Researcher: What is the target, and where does the binder sit?

Modeller: It is a TfoX N-terminal domain-containing protein from Methanobacterium, possibly just one domain of it. A nanobody is modelled against a mostly helical site. All structures and outcomes here come from computation, not from experiment.

Researcher: The target sequence is: MKYYDEIISGKLRLQLEKEIMDWPDVSTKKMFGCPCYMVDEKIFVFLVTNGIVITQLKPDELKGLQKLTNTLYFQAGKRTVKKWTKITVTSEAELMQLLPYIKMSYNSLMGD

The starting nanobody, numbered sequentially rather than by an antibody scheme, is: QVQLVESGGGLVQAGGSLRLSCAASGADVSFYTQTWFRQAPGKEREFVAAVYYEINFKTYLPSVKGRFTISRDNAKNTVYLQMSSLKPEDTAVYYCGGGDTAAGIFASALEYWGQGTQVTVSS

In silico complex, binder last:
């Protein structure tokens, strides 16, 4: 099963990387074909076709995000990953609006 | 009871500048977010810029980044959009919105909207 298609979502990947790769201690790695972005080997966001998955949100942050249409828990096959929020992203503008949530996820890994 | 009032729109030549203001009353404007949107005739409402107070983070539509700056004056309960190097494609009604959650950056999640202010950029 392919979760990420570069032909479809490469423009989204380029815009995301332009925004986040200059943040301290960010690294990237492909996992199951998905570009993943991490601090100390822990993922804070990764790409899927036409979307992103944000992985380190605190409960209050997650609750705020889940009020949006098209935000659901990430599905690994039929299994729901409750802490991972999948958001459909169809434009660069939508990505920029989600950037604060990506930052919140990143901040959770930066400590304190 | 929350009121957001935009001002500062007008007619400007291409390359010019304008500063939009969004004055808030009736609520604590140090909410989680305040956001600018715009809508041109025949087009969908488009995100422009937002400020996230708790994480002190600002984000912009890519086509305006470097030309527009969002800022806030807490003493005046006012959020600003400083627009520079204006282009005819920036012509739109600009709306200020506010939210008490992180979701307040999406139009569908905003609870508070201003009436809009017209910006017209002539070539």
């Amino acid at each position: 099963m392919k979760y990420y298609d570069e032909i479809i979502s490469g423009k989204l990947r380029l815009q995301l990387e332009k925004e986040i790769m200059d943040w301290p201690d960010v690294s990237t790695k492909k996992m199951f074909g998905c570009p993943c972005y991490m601090v100390d080997e822990k993922i804070f966001v990764f790409l899927v076709t036409n979307g992103i998955v944000i992985t380190q949100l605190k409960p209050d942050e997650l609750k705020g995000l889940q009020k949006l249409t098209n935000t659901l828990y990430f599905q690994a096959g039929k299994r729901t990953v409750k802490k991972w929020t999948k958001i459909t992203v169809t434009s660069e503008a939508e990505l920029m609006q989600l950037l604060p949530y990506i930052k919140m996820s990143y901040n959770s890994l930066m400590g304190d | 009871q929350v009121q957001l009032v935009e001002s500062g729109g007008g007619l400007v030549q291409a390359g010019g500048s304008l500063r939009l203001s969004c004055a808030a009353s009736g609520a604590d404007v140090s909410f989680y977010t305040q956001t600018w949107f715009r809508q041109a005739p025949g087009k969908e409402r488009e995100f422009v810029a937002a400020v996230y107070y708790e994480i002190n983070f600002k984000t912009y539509l890519p086509s305006v980044k470097g030309r527009f700056t969002i800022s806030r004056d807490n003493a005046k309960n006012t959020v600003y959009l400083q627009m520079s190097s204006l282009k005819p494609e920036d012509t739109a009604v600009y709306y200020c919105g506010g939210g008490d959650t992180a979701a307040g950056i999406f139009a569908s999640a905003l609870e508070y909207w201003g009436q809009g202010t017209q910006v017209t950029v002539s070539s």

Each variant is compared with the parent, the best design so far. What about changing the binder's Tyr52 to Phe, Thr59 to Ile and Phe106 to Tyr?

Modeller: In CDR2, Tyr52 rests on target Pro100, while Thr59 touches target Pro100 and Met96 and hydrogen-bonds to the Met96 backbone. Phe106 in CDR3 meets target Leu68, Gln97 and Leu98. The variant is inferior by the score. It has no reliable pose, and blame cannot be divided.

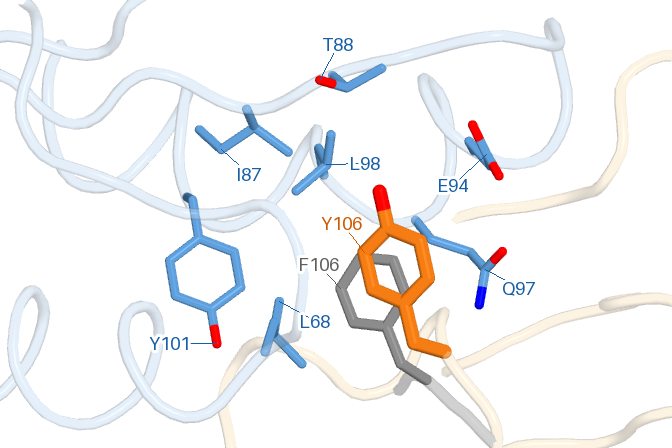
Phe106 to Tyr, overlaid on the parent's pose near target Leu68, Gln97 and Leu98, with the old side chain gray, the new orange and target residues blue. Here and below, any dashes link polar atoms that lie close in one sampled model; only those that persist from model to model count as bonds in the text.

Researcher: And Gly104 to Arg?

Modeller: This CDR3 glycine has no steady contact. The change is expected to hurt. The pose becomes uncertain, and contacts do not explain why.

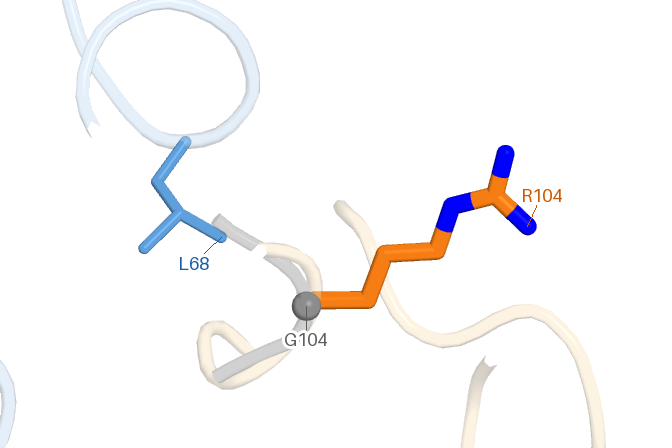
Gly104 to Arg beside target Leu68.

Researcher: What about Asp28 to Leu, Ala102 to His, Ala103 to Ser and Gly104 to Arg?

Modeller: Asp28 in CDR1 and Gly104 lack steady contacts. Both CDR3 alanines hydrogen-bond through their backbones to target Tyr101; Ala102 also lies against it, and Ala103 against target Leu68. The set is computed to be favorable and becomes the parent. His102 keeps its bond and reaches target Glu61, Ser103 meets target Lys67 and Leu68, and Arg104 grazes Leu68. Leu28 touches nothing, and positions 103 and 105 lose backbone bonds. Since arginine alone scores worse, its companions probably matter.

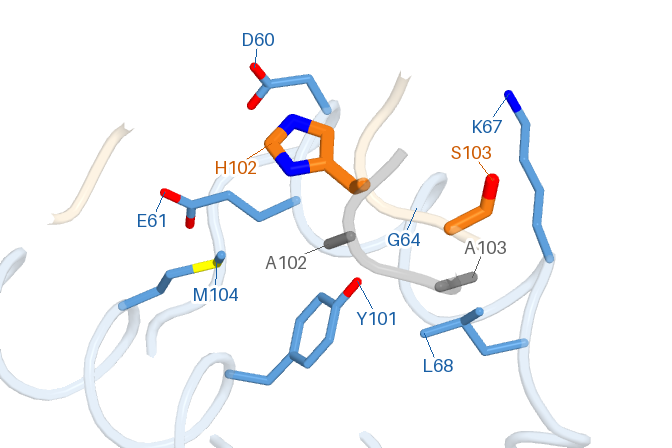
Ala102 to His and Ala103 to Ser near target Glu61, Lys67, Leu68 and Tyr101.

Researcher: Tyr32 to Met with Thr59 to Ile?

Modeller: Tyr32 in CDR1 has no steady contact; Thr59 touches target Pro100 and bonds to the target's Met96 backbone. The pair is strongly unfavorable in the computation. No dependable pose emerges. Isoleucine is bulkier and has no hydroxyl, which may contribute.

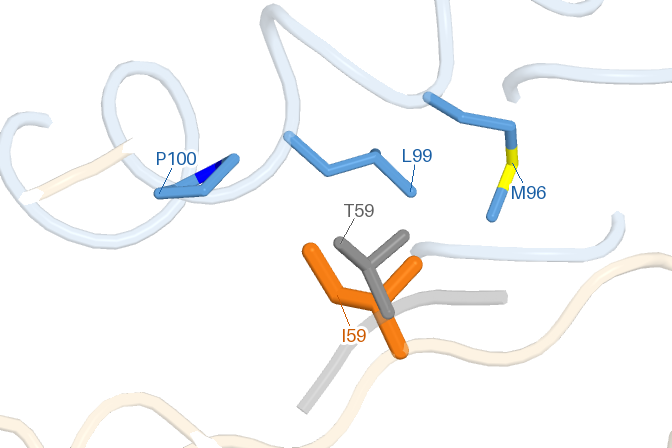
Thr59 to Ile near target Met96, Leu99 and Pro100.

Researcher: Phe57 to Leu?

Modeller: This CDR2 ring lies against target Trp23, Leu99, Pro100 and Lys103. The variant is far inferior by the score. Its placement is uncertain, suggesting that this parent depends on the ring's broad coverage.

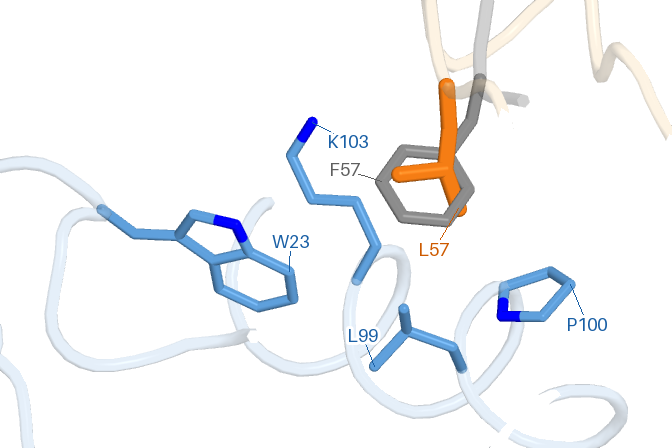
Phe57 to Leu near target Trp23, Leu99, Pro100 and Lys103.

Researcher: And Tyr32 to Trp, Thr33 to Ser and Phe57 to Leu?

Modeller: Neither CDR1 residue has a steady contact, and Phe57 covers that same patch. The combination is expected to help greatly and is carried forward. Trp32 reaches target Pro100 and Met104, Leu57 retains target Leu99 and Pro100, and Ser33 touches nothing. Binder Ile55 and His102 gain hydrogen bonds to target Lys103 and Tyr101, respectively, while binder Thr59 trades its bond for contact with Leu99. Tryptophan's large nonpolar face may offset the smaller leucine, though it is not tested alone.

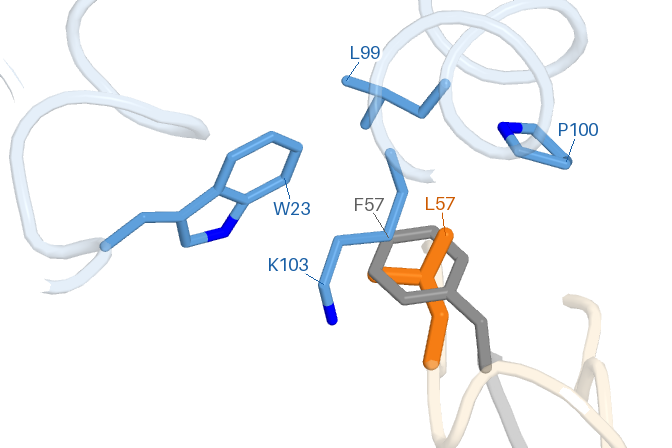
Phe57 to Leu beside target Trp23, Leu99, Pro100 and Lys103.

Researcher: Arg104 to Leu with Ile105 to Leu?

Modeller: Arg104 brushes target Leu68; Ile105 nestles against target Leu68, Pro100 and Tyr101. By the score, this is much inferior. Neither leucine holds a contact, and binder His102 loses a hydrogen bond. Isoleucine's branching may be important to the loop's fit.

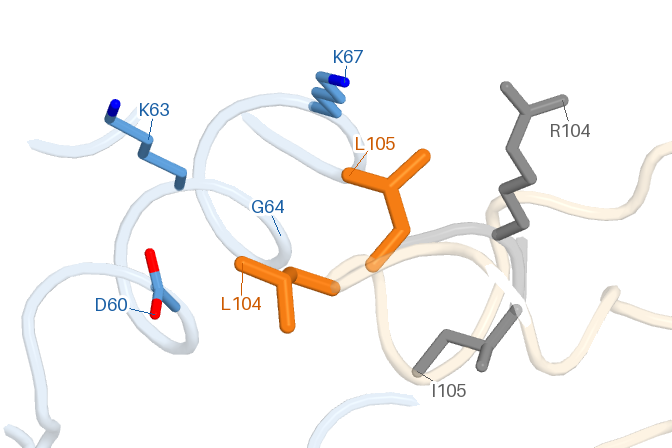
Ile105 to Leu and Arg104 to Leu near target Asp60, Lys63, Gly64 and Lys67, with the parent overlaid on the new pose.

Researcher: Asp100 to Leu?

Modeller: This CDR3 aspartate has no steady target contact. The change is computed to be favorable and is kept. Leucine makes none either, and binder Pro62 leaves target Glu92, so contacts do not explain the gain.

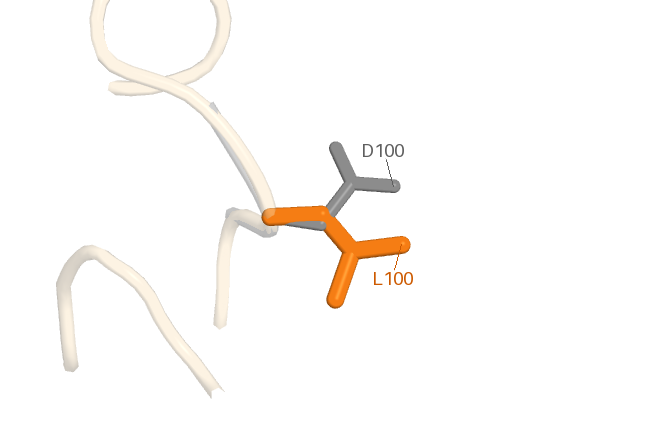
Asp100 to Leu, with no target residue close enough to draw.

Researcher: Tyr52 to Gly?

Modeller: The tyrosine sits on target Pro100. Removing it is expected to hurt badly. No trustworthy pose remains, plausibly because aromatic rings pack well against proline and glycine offers no side chain.

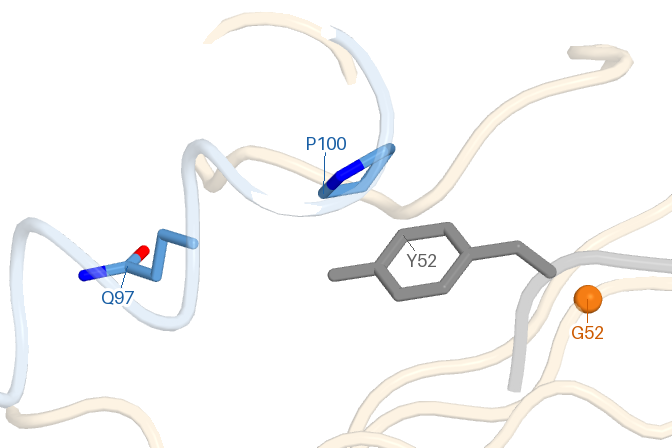
Tyr52 to Gly, overlaid on the parent's pose near target Gln97 and Pro100.

Researcher: Asn56 to Asp with Phe106 to Gly?

Modeller: Asn56 in CDR2 grazes target Lys103, and Phe106 covers target Leu68, Gln97 and Leu98. The pair is computed to be unfavorable. Asp56 still only grazes the lysine, while Gly106 scarcely reaches Leu68 and Gln97. Leaving those leucines uncovered is the likely cost.

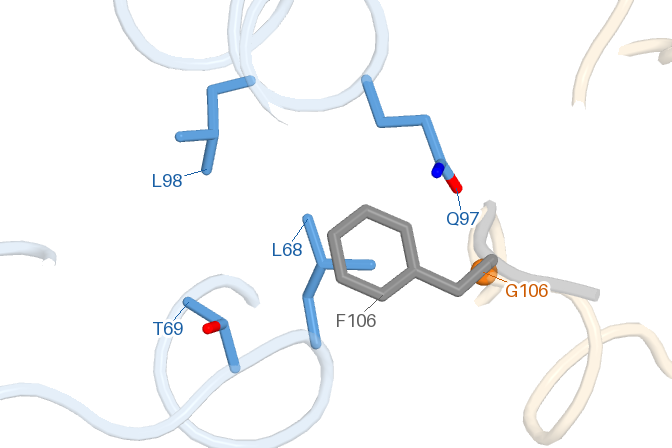
Phe106 to Gly near target Leu68, Gln97 and Leu98.

Researcher: Glu54 to Lys?

Modeller: This CDR2 glutamate has no steady partner. The score is essentially level, so the parent stays. Lysine finds no partner either, which may be why reversing the charge matters little.

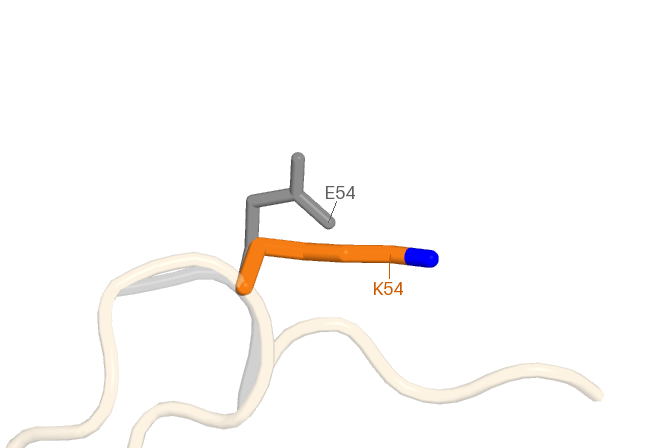
Glu54 to Lys, with no target residue close enough to draw.

Researcher: Gly99 to Ala with Ala109 to Thr?

Modeller: In CDR3, Gly99 lacks steady contacts and Ala109 just reaches target Leu68. The variant is superior by the score and becomes the parent. Thr109 now presses on Leu68, perhaps filling a gap. Ala99 touches nothing but could stiffen the loop.

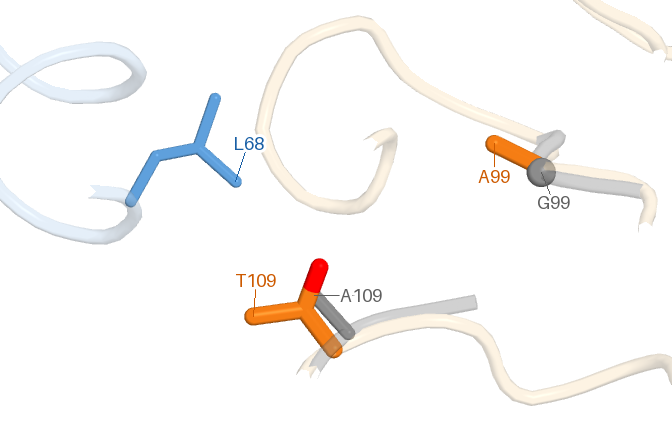
Ala109 to Thr and Gly99 to Ala, with target Leu68.

Researcher: Tyr52 to Val, Ser103 to Leu and Ile105 to Trp?

Modeller: Tyr52 touches target Pro100, Ser103 now touches target Gly64, and Ile105 meets target Leu68, Pro100 and Tyr101. These changes are computed to be very unfavorable. Val52 and Leu103 keep those partners, but Trp105 exchanges Leu68 and Tyr101 for target Gln97, bonding to its backbone. Binder Trp32 leaves Pro100, so the added bulk may displace neighboring loops.

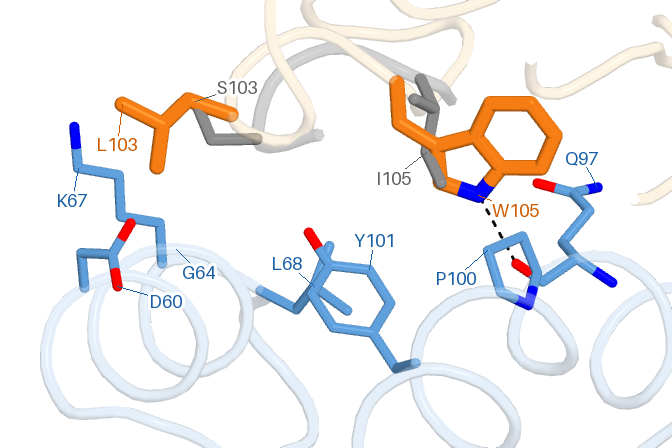
Ile105 to Trp and Ser103 to Leu near target Gly64, Leu68, Gln97, Pro100 and Tyr101.

Researcher: Trp32 to Ile, Tyr52 to Val and Ser103 to Tyr?

Modeller: Trp32 covers target Pro100 and Met104; the other two touch target Pro100 and Gly64, respectively. A large loss is computed. Ile32 loses contact, while Val52 keeps Pro100. Tyr103 reaches Pro100 and hydrogen-bonds to target Gln97 and Tyr101, but binder Ile55 loses its bond. The new contacts apparently cannot replace two aromatic rings.

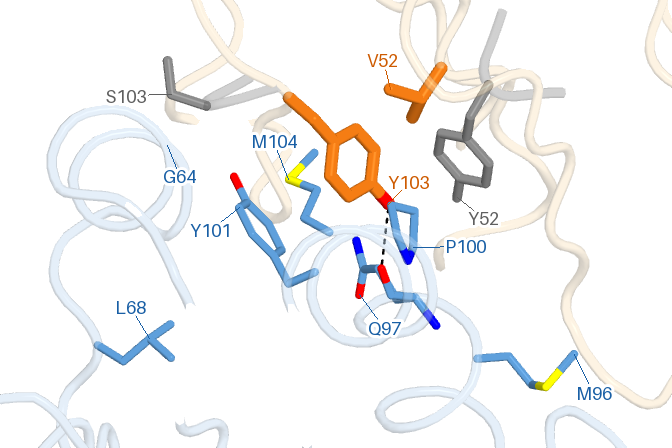
Ser103 to Tyr and Tyr52 to Val near target Gly64, Gln97, Pro100 and Tyr101.

Researcher: Val29 to Ser, Tyr53 to Phe, Asn56 to Asp and Thr101 to Gly?

Modeller: These span all three CDRs, and only Asn56 even brushes the target, at Lys103. The set is computed to be about neutral and is not kept. Contacts are unchanged. Asp56 thus seems tolerated, pointing to Gly106 as the earlier liability.

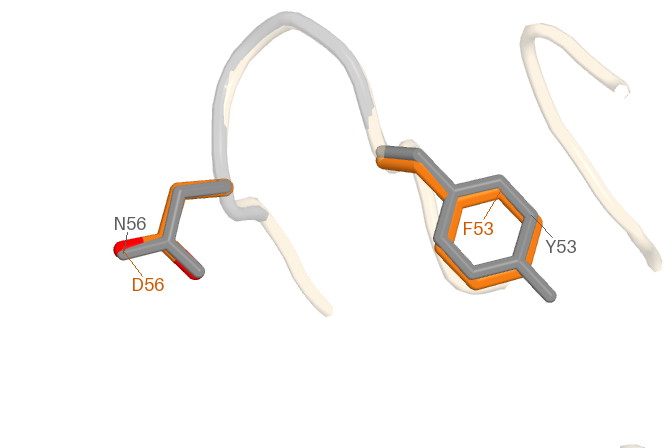
Asn56 to Asp and Tyr53 to Phe, with no target residue close enough to draw.

Researcher: Thr59 to His?

Modeller: Thr59 leans on target Leu99. Histidine is expected to hurt severely. The model finds no convincing pose; the ring may be too large for this space.

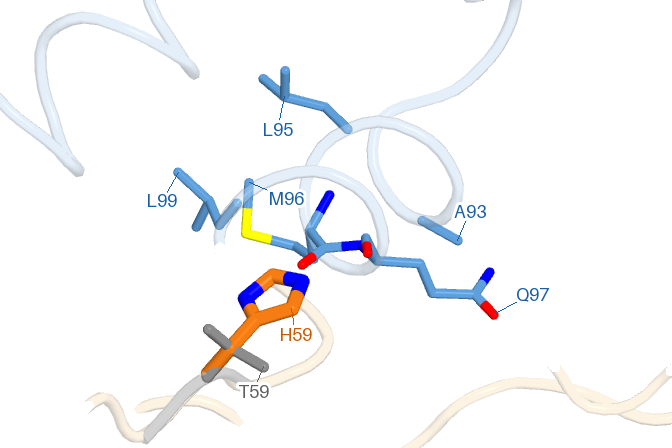
Thr59 to His, overlaid on the parent's pose near target Met96, Gln97 and Leu99.

Researcher: Arg104 to Tyr with Phe106 to Ile?

Modeller: Arg104 skims target Leu68, while Phe106 spans target Leu68, Gln97 and Leu98. The result is inferior by the score. Tyr104 only brushes target Lys67 and Leu68, and Ile106 retains just Leu68, suggesting that this patch needs the ring's reach.

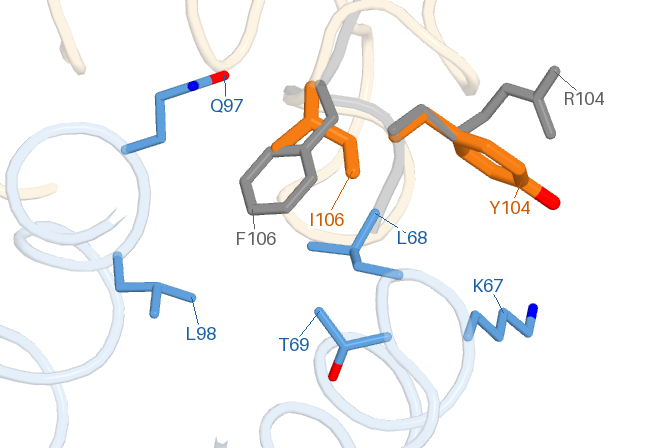
Phe106 to Ile and Arg104 to Tyr near target Lys67, Leu68, Gln97 and Leu98.

Researcher: Which design is best overall?

Modeller: The parent that gains Ala99 and Thr109. It is far superior to the start by the score, with a confidently predicted interface.

Its sequence is: QVQLVESGGGLVQAGGSLRLSCAASGALVSFWSQTWFRQAPGKEREFVAAVYYEINLKTYLPSVKGRFTISRDNAKNTVYLQMSSLKPEDTAVYYCGGALTHSRIFASTLEYWGQGTQVTVSS

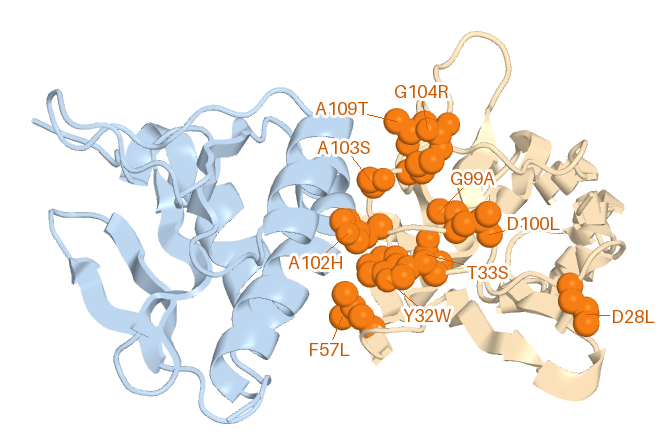
The final complex, with the target pale blue, the binder pale orange and side chains differing from the start as orange spheres.

Researcher: What does this target want from a binder?

Modeller: The predictions favor nonpolar coverage around target Pro100, using aromatic binder residues Trp32 and Tyr52 alongside Ile55 and Leu57, with compact Thr59 against target Leu99. Around target Leu68, they favor branched Ile105, aromatic Phe106 and Thr109, while binder His102 hydrogen-bonds to target Tyr101. The binder's framework adds Phe47 on target Met96 and a salt bridge from Lys65 to target Glu19.

They disfavor shrinking binder positions 32, 52 or 106, enlarging 59 or 103, and reshaping 105, although much of that evidence comes from combined changes. Context matters too: Leu57 and Arg104 each score worse alone, yet belong to favorable combinations.